Mutating a nanobody against an Oxalobacteraceae protein

The target is a pyridoxamine 5'-phosphate oxidase N-terminal domain-containing protein from Oxalobacteraceae.

Target sequence: MDFNFPDDGRIADFETLEQLFGKPVLTARQESDRLHARFRDFVEGAPFMILATTGANGLDASAKGDAGGFVRVLDDKTLLIPERGGNGRNDSVRNIVGDPRVALTFLIPGNNDLLRVNGRAFVSVAPDLLEQFDRLPRCVIVVSVDEVFSQCSRAVEQSKLWASNC

Starting nanobody, numbered sequentially along the chain: QVQLQESGGGLVQPGGSLRLSCAASGSITDFLLMGWYRQPPGKQREWVATISRDGRTKYADSVKGRFAISRDNAKNTVYLQMNDLKPEDTAVYYCNALSEFRDSWGQGTQVTVSS

The predicted pose of the binder on its target:
């Protein structure tokens, strides 16, 4: 069997990719389409998350963090993320205005599990939303939850992400 | 366009209680948040309490432990139970409902706490 590898080494189609790795193993699944109680507890306990957005300037992955509970769970389909600004870039909110697709990854120190949430978001300054936070944000990112994945992360474990010498 | 109508306001002595009601002309299950605001005489409107679709509540510090918000989806009504009322609770109380696209507000009901 000839290995049909491109002259420039670039893998640009699924047939070539499958020559290298074989066909995908179909075990991936979303665990839920909503935040059941244990996922809600994870979100509300997480002091840190990565927010991924996309827009005219490309993809962005921004770290968000505060004391645990900074992301408020309104109900099993709705999260609120406070946006307080910073150095004036506002990349996440600018992206969301143009494209509502978001992906979230929540991490809890000492826990090798992570929680991923995919959804659609909008940005709001409605007083009702601002008052959900003890320290008022500049605006609120309102996320409608589409998919939830919980997994024990080999990457977190192998990297020793929760080592105490930070 | 859901309309909101407050009721239950009135004159009450310090330490007394009132229960405010907010009746909606349509289903309240679609709103992200419903809540109460108040406007004291000569002051800006301030937030009092909110309740989410699944019943999670949050309160302003000035009313914690004295006020309780609740909802009855079958009656399309949100309530504010106000206990241990103080003169500084005197205000026009407004019901509010937030959807993805807009806020809806009632016309307000007067609460007066006076000796």
């Amino acid at each position: 069997m000839d290995f049909n590898f491109p002259d420039d080494g670039r893998i640009a189609d699924f047939e070539t990719l499958e020559q290298l790795f074989g066909k995908p193993v179909l075990t991936a699944r979303q665990e839920s389409d909503r935040l059941h109680a244990r996922f809600r507890d994870f979100v509300e306990g997480a002091p840190f998350m990565i927010l991924a957005t996309t827009g005219a300037n490309g993809l962005d992955a921004s770290a968000k963090g505060d004391a645990g509970g900074f992301v408020r769970v309104l109900d099993d389909k709705t999260l609120l993320i406070p946006e307080r600004g910073g150095n004036g870039r506002n990349d996440s909110v600018r992206n969301i205005v143009g494209d509502p697709r978001v992906a979230l990854t929540f991490l809890i120190p000492g826990n090798n599990d992570l929680l991923r949430v995919n959804g659609r978001a909008f940005v709001s300054v409605a007083p009702d939303l601002l008052e959900q936070f003890d320290r008022l944000p500049r605006c609120v990112i309102v996320v409608s939850v589409d998919e939830v994945f919980s997994q024990c992360s080999r990457a977190v474990e192998q990297s020793k992400l929760w080592a105490s010498n930070c | 366009q859901v309309q909101l109508q407050e009721s239950g306001g009135g004159l009450v002595q310090p330490g007394g209680s009132l229960r405010l009601s907010c009746a909606a002309s349509g289903s309240i299950t679609d709103f992200l948040l419903m809540g109460w605001y108040r406007q004291p005489p000569g002051k800006q409107r301030e937030w009092v309490a909110t309740i989410s679709r699944d019943g999670r509540t949050k309160y302003a510090d000035s009313v914690k432990g004295r006020f309780a918000i609740s909802r009855d989806n079958a009656k399309n009504t949100v309530y504010l139970q106000m206990n241990d009322l103080k003169p500084e609770d005197t205000a026009v109380y407004y019901c509010n409902a937030l959807s993805e696209f807009r806020d809806s507000w009632g016309q307000g009901t007067q609460v007066t706490v006076s000796s």

All structures and binding effects described here come from computational prediction, not from experiment.

1. The first round makes L98F in the nanobody's CDR3, where Leu98 rests against the target's Ala126, Asp128 and Leu129, at the start of a helix. The predicted effect is positive, and this becomes the working design. Phe98 meets the same residues, while the nanobody's Leu33 loses touch with Leu129 and its Tyr37 with Pro127. The larger ring probably fills this partly nonpolar patch better.

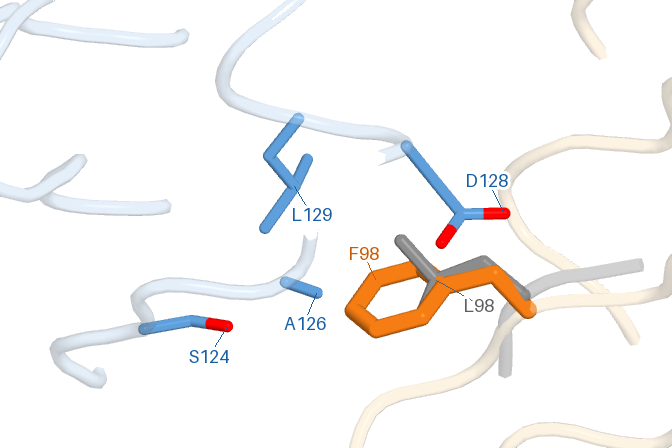
L98F near the target's Ser124, Ala126, Asp128 and Leu129, with the old side chain gray, the new one orange and target residues blue. Only one of the repeated predictions is pictured each time, with dashes for its possible hydrogen bonds; the discussion ignores those that don't recur across predictions.

2. S52D changes a CDR2 serine that lies against the target's Leu74 and hydrogen-bonds to its backbone. Here the predicted effect is strongly negative, and the complex cannot be modelled reliably. A carboxylate likely makes a poor substitute for a small hydroxyl pressed against a strand and a hydrophobic side chain.

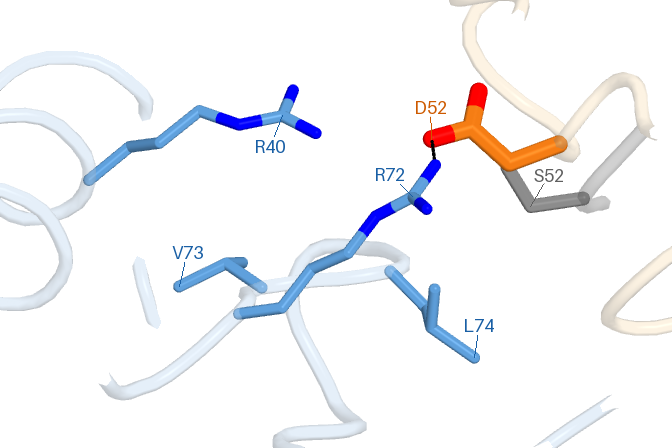
S52D with the target's Arg40, Arg72, Val73 and Leu74.

3. In CDR1, Leu32 leans on the target's Phe122. L32W has a large negative predicted effect and leaves the binding mode uncertain. Tryptophan is hydrophobic too, so the trouble may be fitting its broad, rigid ring against this sheet surface.

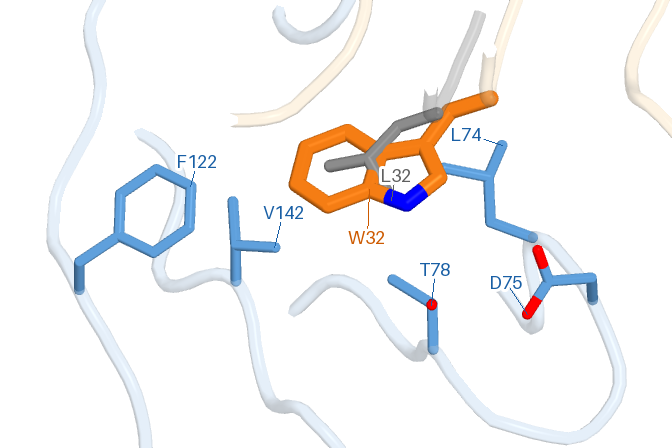
L32W with the target's Leu74, Asp75, Thr78, Phe122 and Val142.

4. L33K alters the next CDR1 residue, which touches the target's Leu74, Asp128 and Gln132. The predicted effect is sharply negative, with no dependable placement of the nanobody. Lysine might have paired with Asp128, but a nonpolar side chain beside Leu74 seems to matter more.

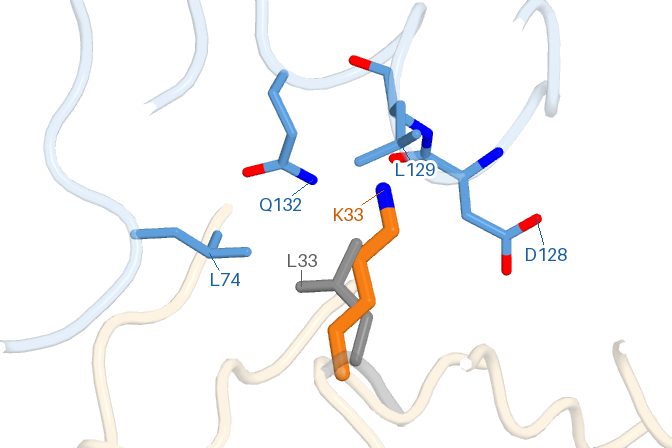
L33K laid onto the earlier design's pose, with the target's Leu74, Asp128, Leu129 and Gln132.

5. Arg56 in CDR2 forms a salt bridge with the target's Glu44 and a hydrogen bond to the Val73 backbone, though it also sits near the positive Arg72. For R56V, the predicted effect is strongly negative. No clear binding mode emerges. Valine can make neither polar interaction, and that loss presumably outweighs any relief from repulsion.

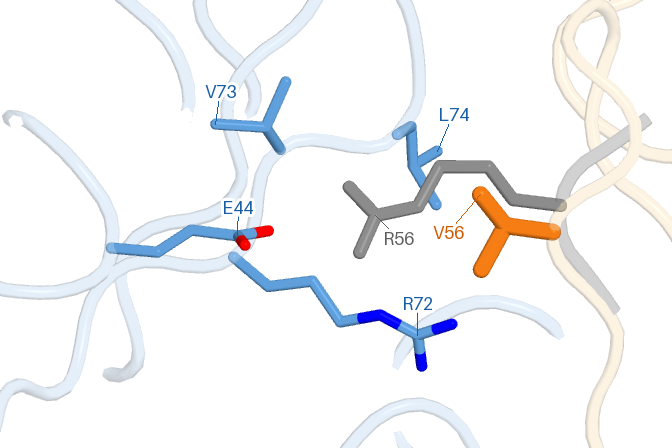
R56V with the target's Glu44, Arg72, Val73 and Leu74.

6. D54P replaces a CDR2 aspartate that pairs with the target's Arg40 and lies against Asp75. The predicted effect is negative by a wide margin. Pro54 still touches Asp75, but the salt bridge goes, as does the hydrogen bond from the nanobody's Arg53 to the target's Thr78. Proline restricts the backbone and lacks an amide hydrogen, so it may disturb the loop as a whole.

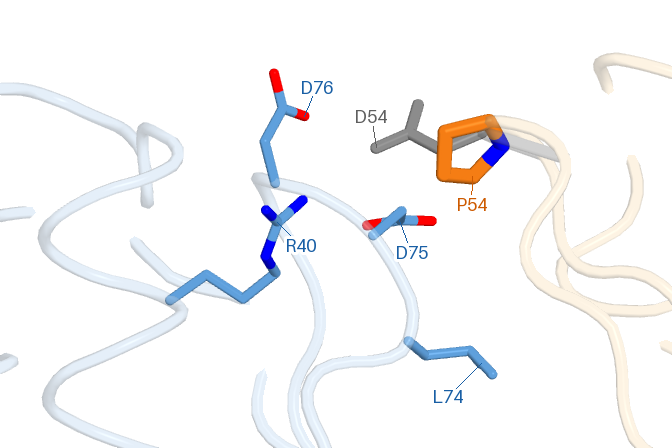
D54P with the target's Arg40, Leu74, Asp75 and Asp76.

7. Asn96, at the base of CDR3, only grazes the target's Asp128 in the working design. N96G has a strongly negative predicted effect, and the model no longer settles on a complex. So slight a contact hardly explains this; glycine may loosen the loop or leave a gap beside Asp128.

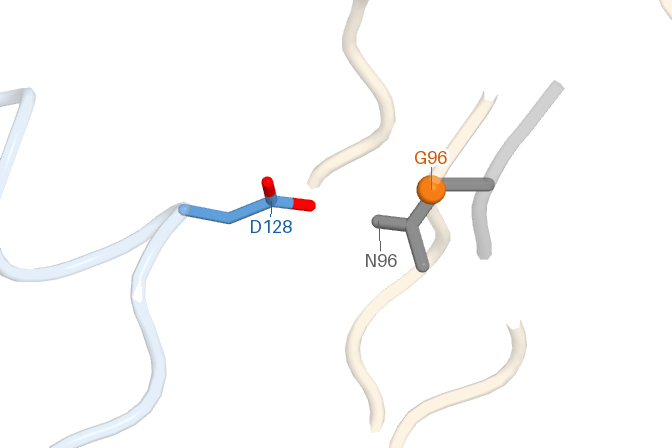
N96G with the target's Asp128.

8. Further along CDR3, E100S shortens a glutamate that lies against the target's Phe122. The predicted effect is markedly negative, with the nanobody's position left in doubt. Glutamate's methylene groups can rest on an aromatic ring, and serine may be too short to do the same.

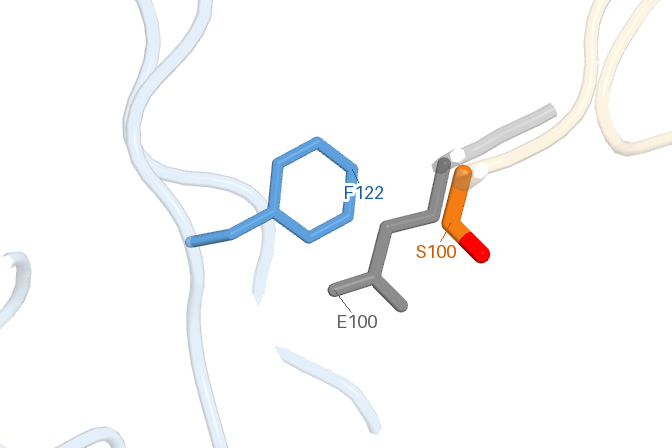
E100S with the target's Phe122.

9. E100F puts an aromatic ring in place of the same glutamate, next to the target's Phe122. Again the predicted effect is strongly negative, and no trustworthy complex results. Reach alone is apparently not enough. Glutamate's flexibility or charge may matter, though its contact does not tell us which.

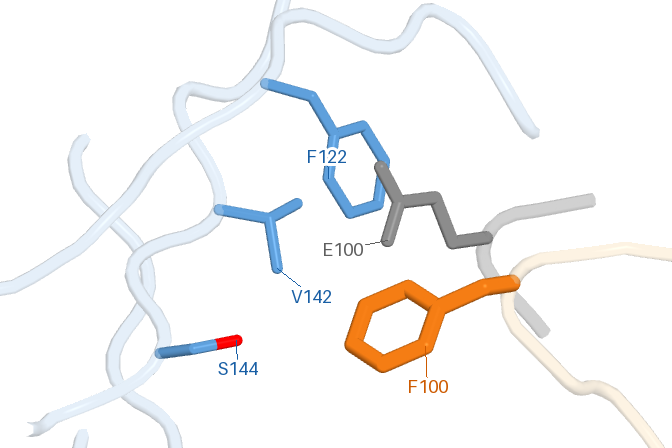
E100F with the target's Phe122, Val142 and Ser144.

10. Back in CDR2, Arg53 makes a salt bridge to the target's Asp75 and a hydrogen bond to Thr78. R53M brings a large negative predicted effect and an unresolved binding mode. Methionine keeps much of the length but lacks the guanidinium group, which suggests that the charged, hydrogen-bonding tip is what counts.

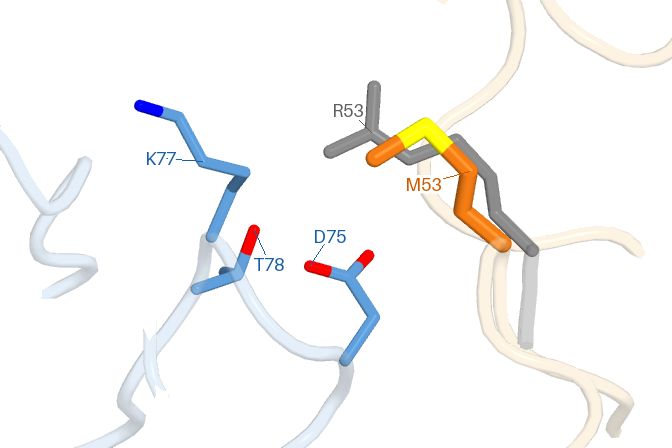
R53M laid onto the earlier design's pose, with the target's Asp75, Lys77 and Thr78.

11. N96R returns to the CDR3 asparagine that just brushes the target's Asp128. The predicted effect is positive, and the working design now carries L98F/N96R. Arg96 lies against Asp128 and forms a salt bridge with it. The nanobody's Tyr37 also gains a hydrogen bond to that aspartate, and its Asp103 no longer sits close to it. The likely benefit is a better electrostatic setting for the target's carboxylate, with a positive partner in place of a negative neighbor.

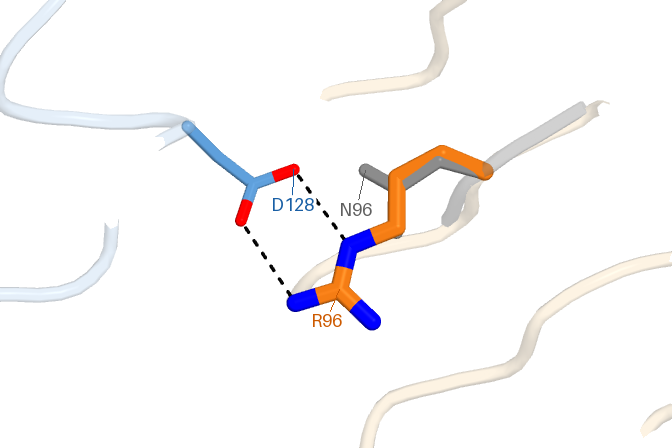
N96R with the target's Asp128.

12. Thr50 in CDR2 has only a glancing contact with the target's Gln132. With T50S the predicted effect is positive, so the mutation joins the working design. Ser50 hydrogen-bonds to Gln132. Removing the methyl group probably frees the hydroxyl to turn toward the glutamine's amide.

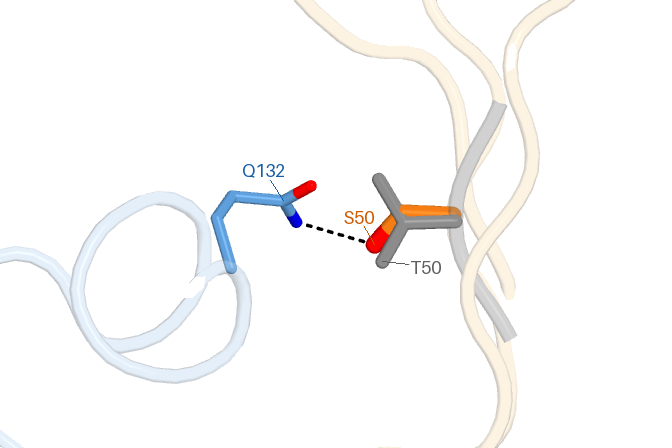
T50S with the target's Gln132.

13. L32G removes the CDR1 side chain that rests on the target's Phe122. The predicted effect is heavily negative, and the nanobody cannot be placed with any certainty. Glycine gives up the hydrophobic contact and adds flexibility. Taken with tryptophan, this points to a site suited to a medium-sized nonpolar residue.

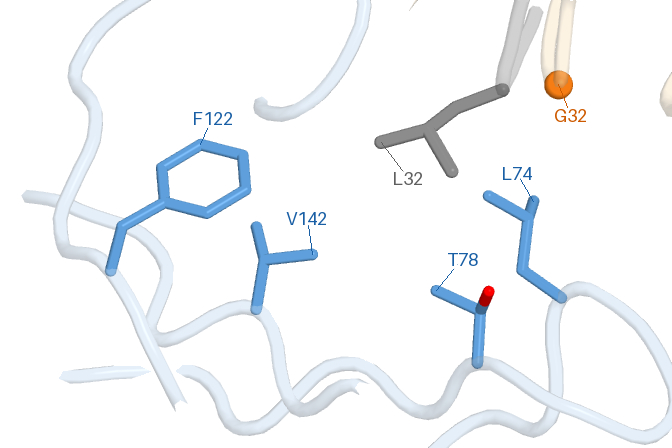
L32G laid onto the earlier design's pose, with the target's Leu74, Thr78, Phe122 and Val142.

14. T29S trims a CDR1 threonine that has no persistent contact with the target. The predicted effect is essentially neutral, and the working design keeps Thr29. Ser29 also stays clear of the interface, which is presumably why the methyl group makes so little difference.

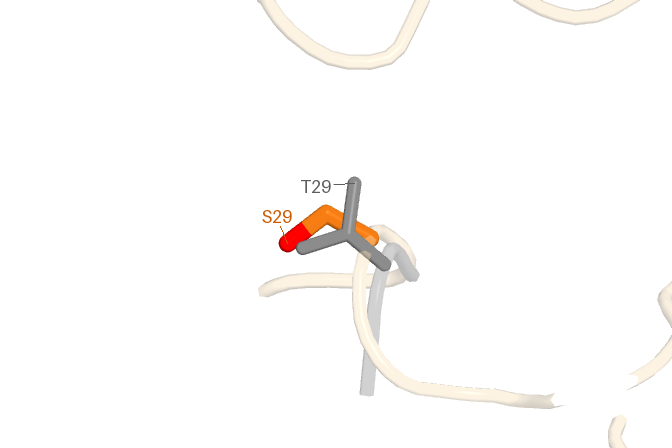
T29S, with no target residue near enough to be drawn.

15. D54W revisits the CDR2 aspartate that pairs with the target's Arg40 and touches Asp75. Its predicted effect is strongly negative, leaving no credible model of the complex. The indole may simply be too large to fit between the loop and these target residues.

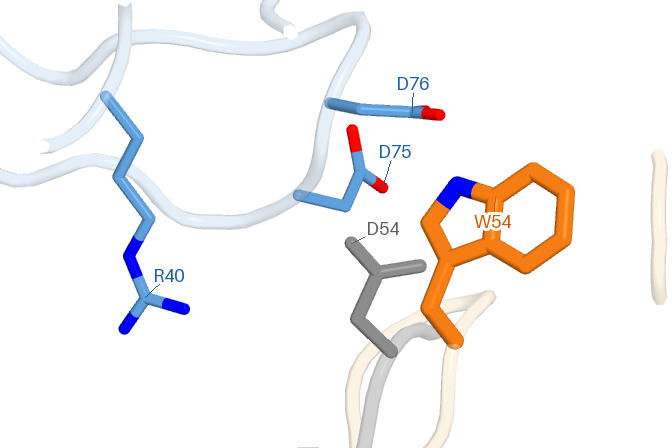
D54W with the target's Arg40, Asp75 and Asp76.

16. S50F replaces the CDR2 serine that now hydrogen-bonds to the target's Gln132. The predicted effect is negative and large. Phe50 loses that bond and contacts Asp128 instead. The nanobody's Lys58 also loses its hydrogen bond to the target's Glu131 backbone and ends up near the like-charged Arg72. The ring seems to push the interface out of register where a small hydroxyl fits.

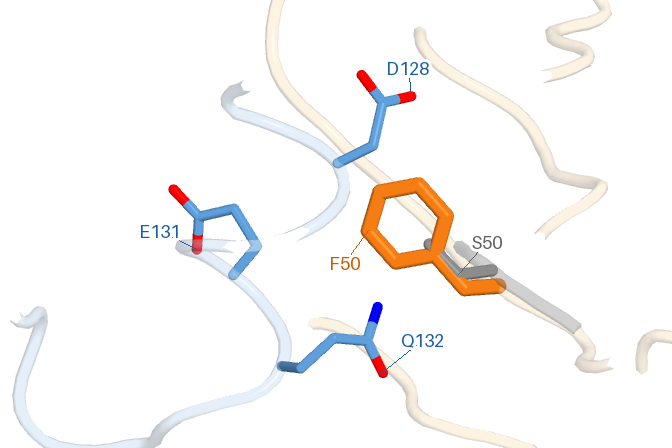
S50F with the target's Asp128, Glu131 and Gln132.

17. D54S puts serine at the CDR2 position that bridges to the target's Arg40 and rests against Asp75. The predicted effect is about neutral, so Asp54 stays. Ser54 gives up the salt bridge but still touches Asp75 and adds a hydrogen bond to the target's Leu74 backbone. The charge pair thus appears replaceable, and proline and tryptophan more likely suffer from their shape than from lacking a charge.

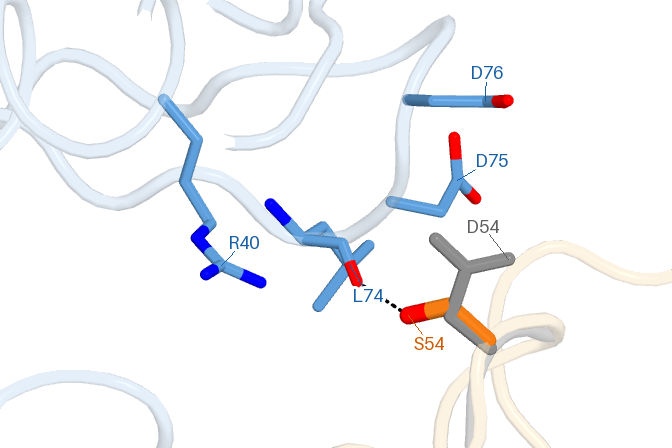
D54S with the target's Arg40, Leu74, Asp75 and Asp76.

18. L33N swaps the CDR1 leucine touching the target's Leu74, Asp128 and Gln132 for a polar residue of similar size. The predicted effect is strongly negative, and the binding mode becomes unreliable. Since neutral asparagine fares badly just as lysine does, the common cause is probably the loss of leucine's hydrophobic packing.

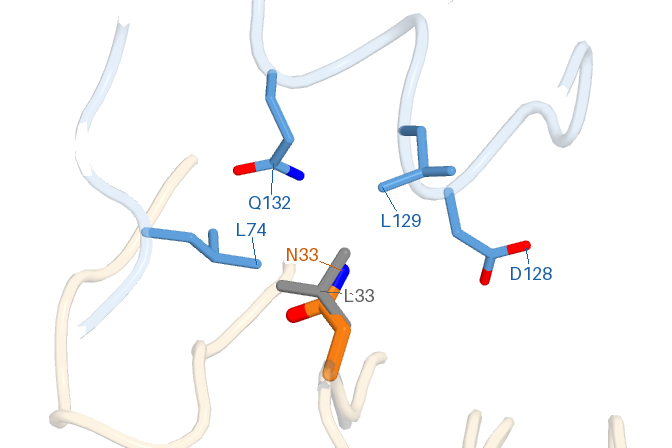
L33N laid onto the earlier design's pose, with the target's Leu74, Asp128, Leu129 and Gln132.

The best design overall carries T50S/N96R/L98F. It is predicted to bind much better than the starting nanobody, and its interface is modelled with confidence.

Final sequence: QVQLQESGGGLVQPGGSLRLSCAASGSITDFLLMGWYRQPPGKQREWVASISRDGRTKYADSVKGRFAISRDNAKNTVYLQMNDLKPEDTAVYYCRAFSEFRDSWGQGTQVTVSS

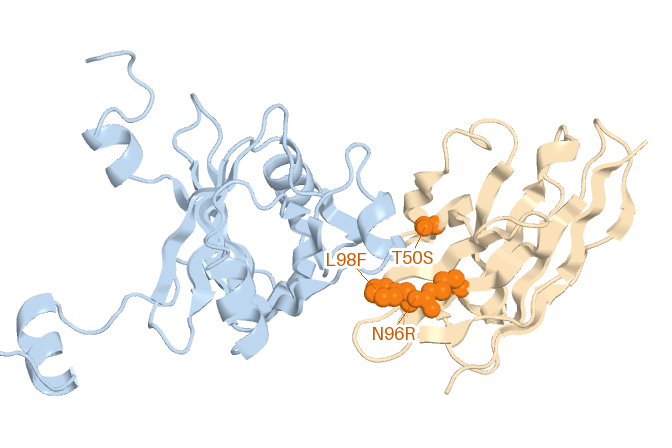
The final complex, with the target pale blue, the nanobody pale orange and the side chains changed by T50S/N96R/L98F as orange spheres.

Along the target's helix from Pro127 to Gln132, the predictions favor a close mix of polar pairing and packing. Asp128 suits a positive partner, the nanobody's Arg96, supported by hydrogen bonds from Tyr37. The target's Gln132 suits a small hydroxyl at nanobody position 50, and the patch around Ala126 and Leu129 suits an aromatic ring at 98. The nanobody's Trp47 and Lys58 also contact this region, with Lys58 pairing with the target's Asp134, but neither is tested by mutation.

Around the target's strand from Val73 to Asp75, the predictions favor keeping CDR2 polar. The nanobody's Ser52 and Arg56 hydrogen-bond to the target backbone, while Arg53 and Arg56 pair with the target's Asp75 and Glu44, respectively. Position 54 takes a small polar residue, either aspartate or serine. The target's Phe122 and Leu74 are best met by the nanobody's Leu32 and Leu33, and Glu100 is worth keeping beside Phe122, although the reason is unclear.

In the nanobody, the predictions argue against bulky rings at 32, 50, 54 and 100, glycine at 32 or 96, and proline at 54. They also disfavor polar residues at 33, aspartate at 52, serine at 100, and nonpolar replacements for Arg53 or Arg56. The predicted gains all come from refining positions that already touch the target's helix.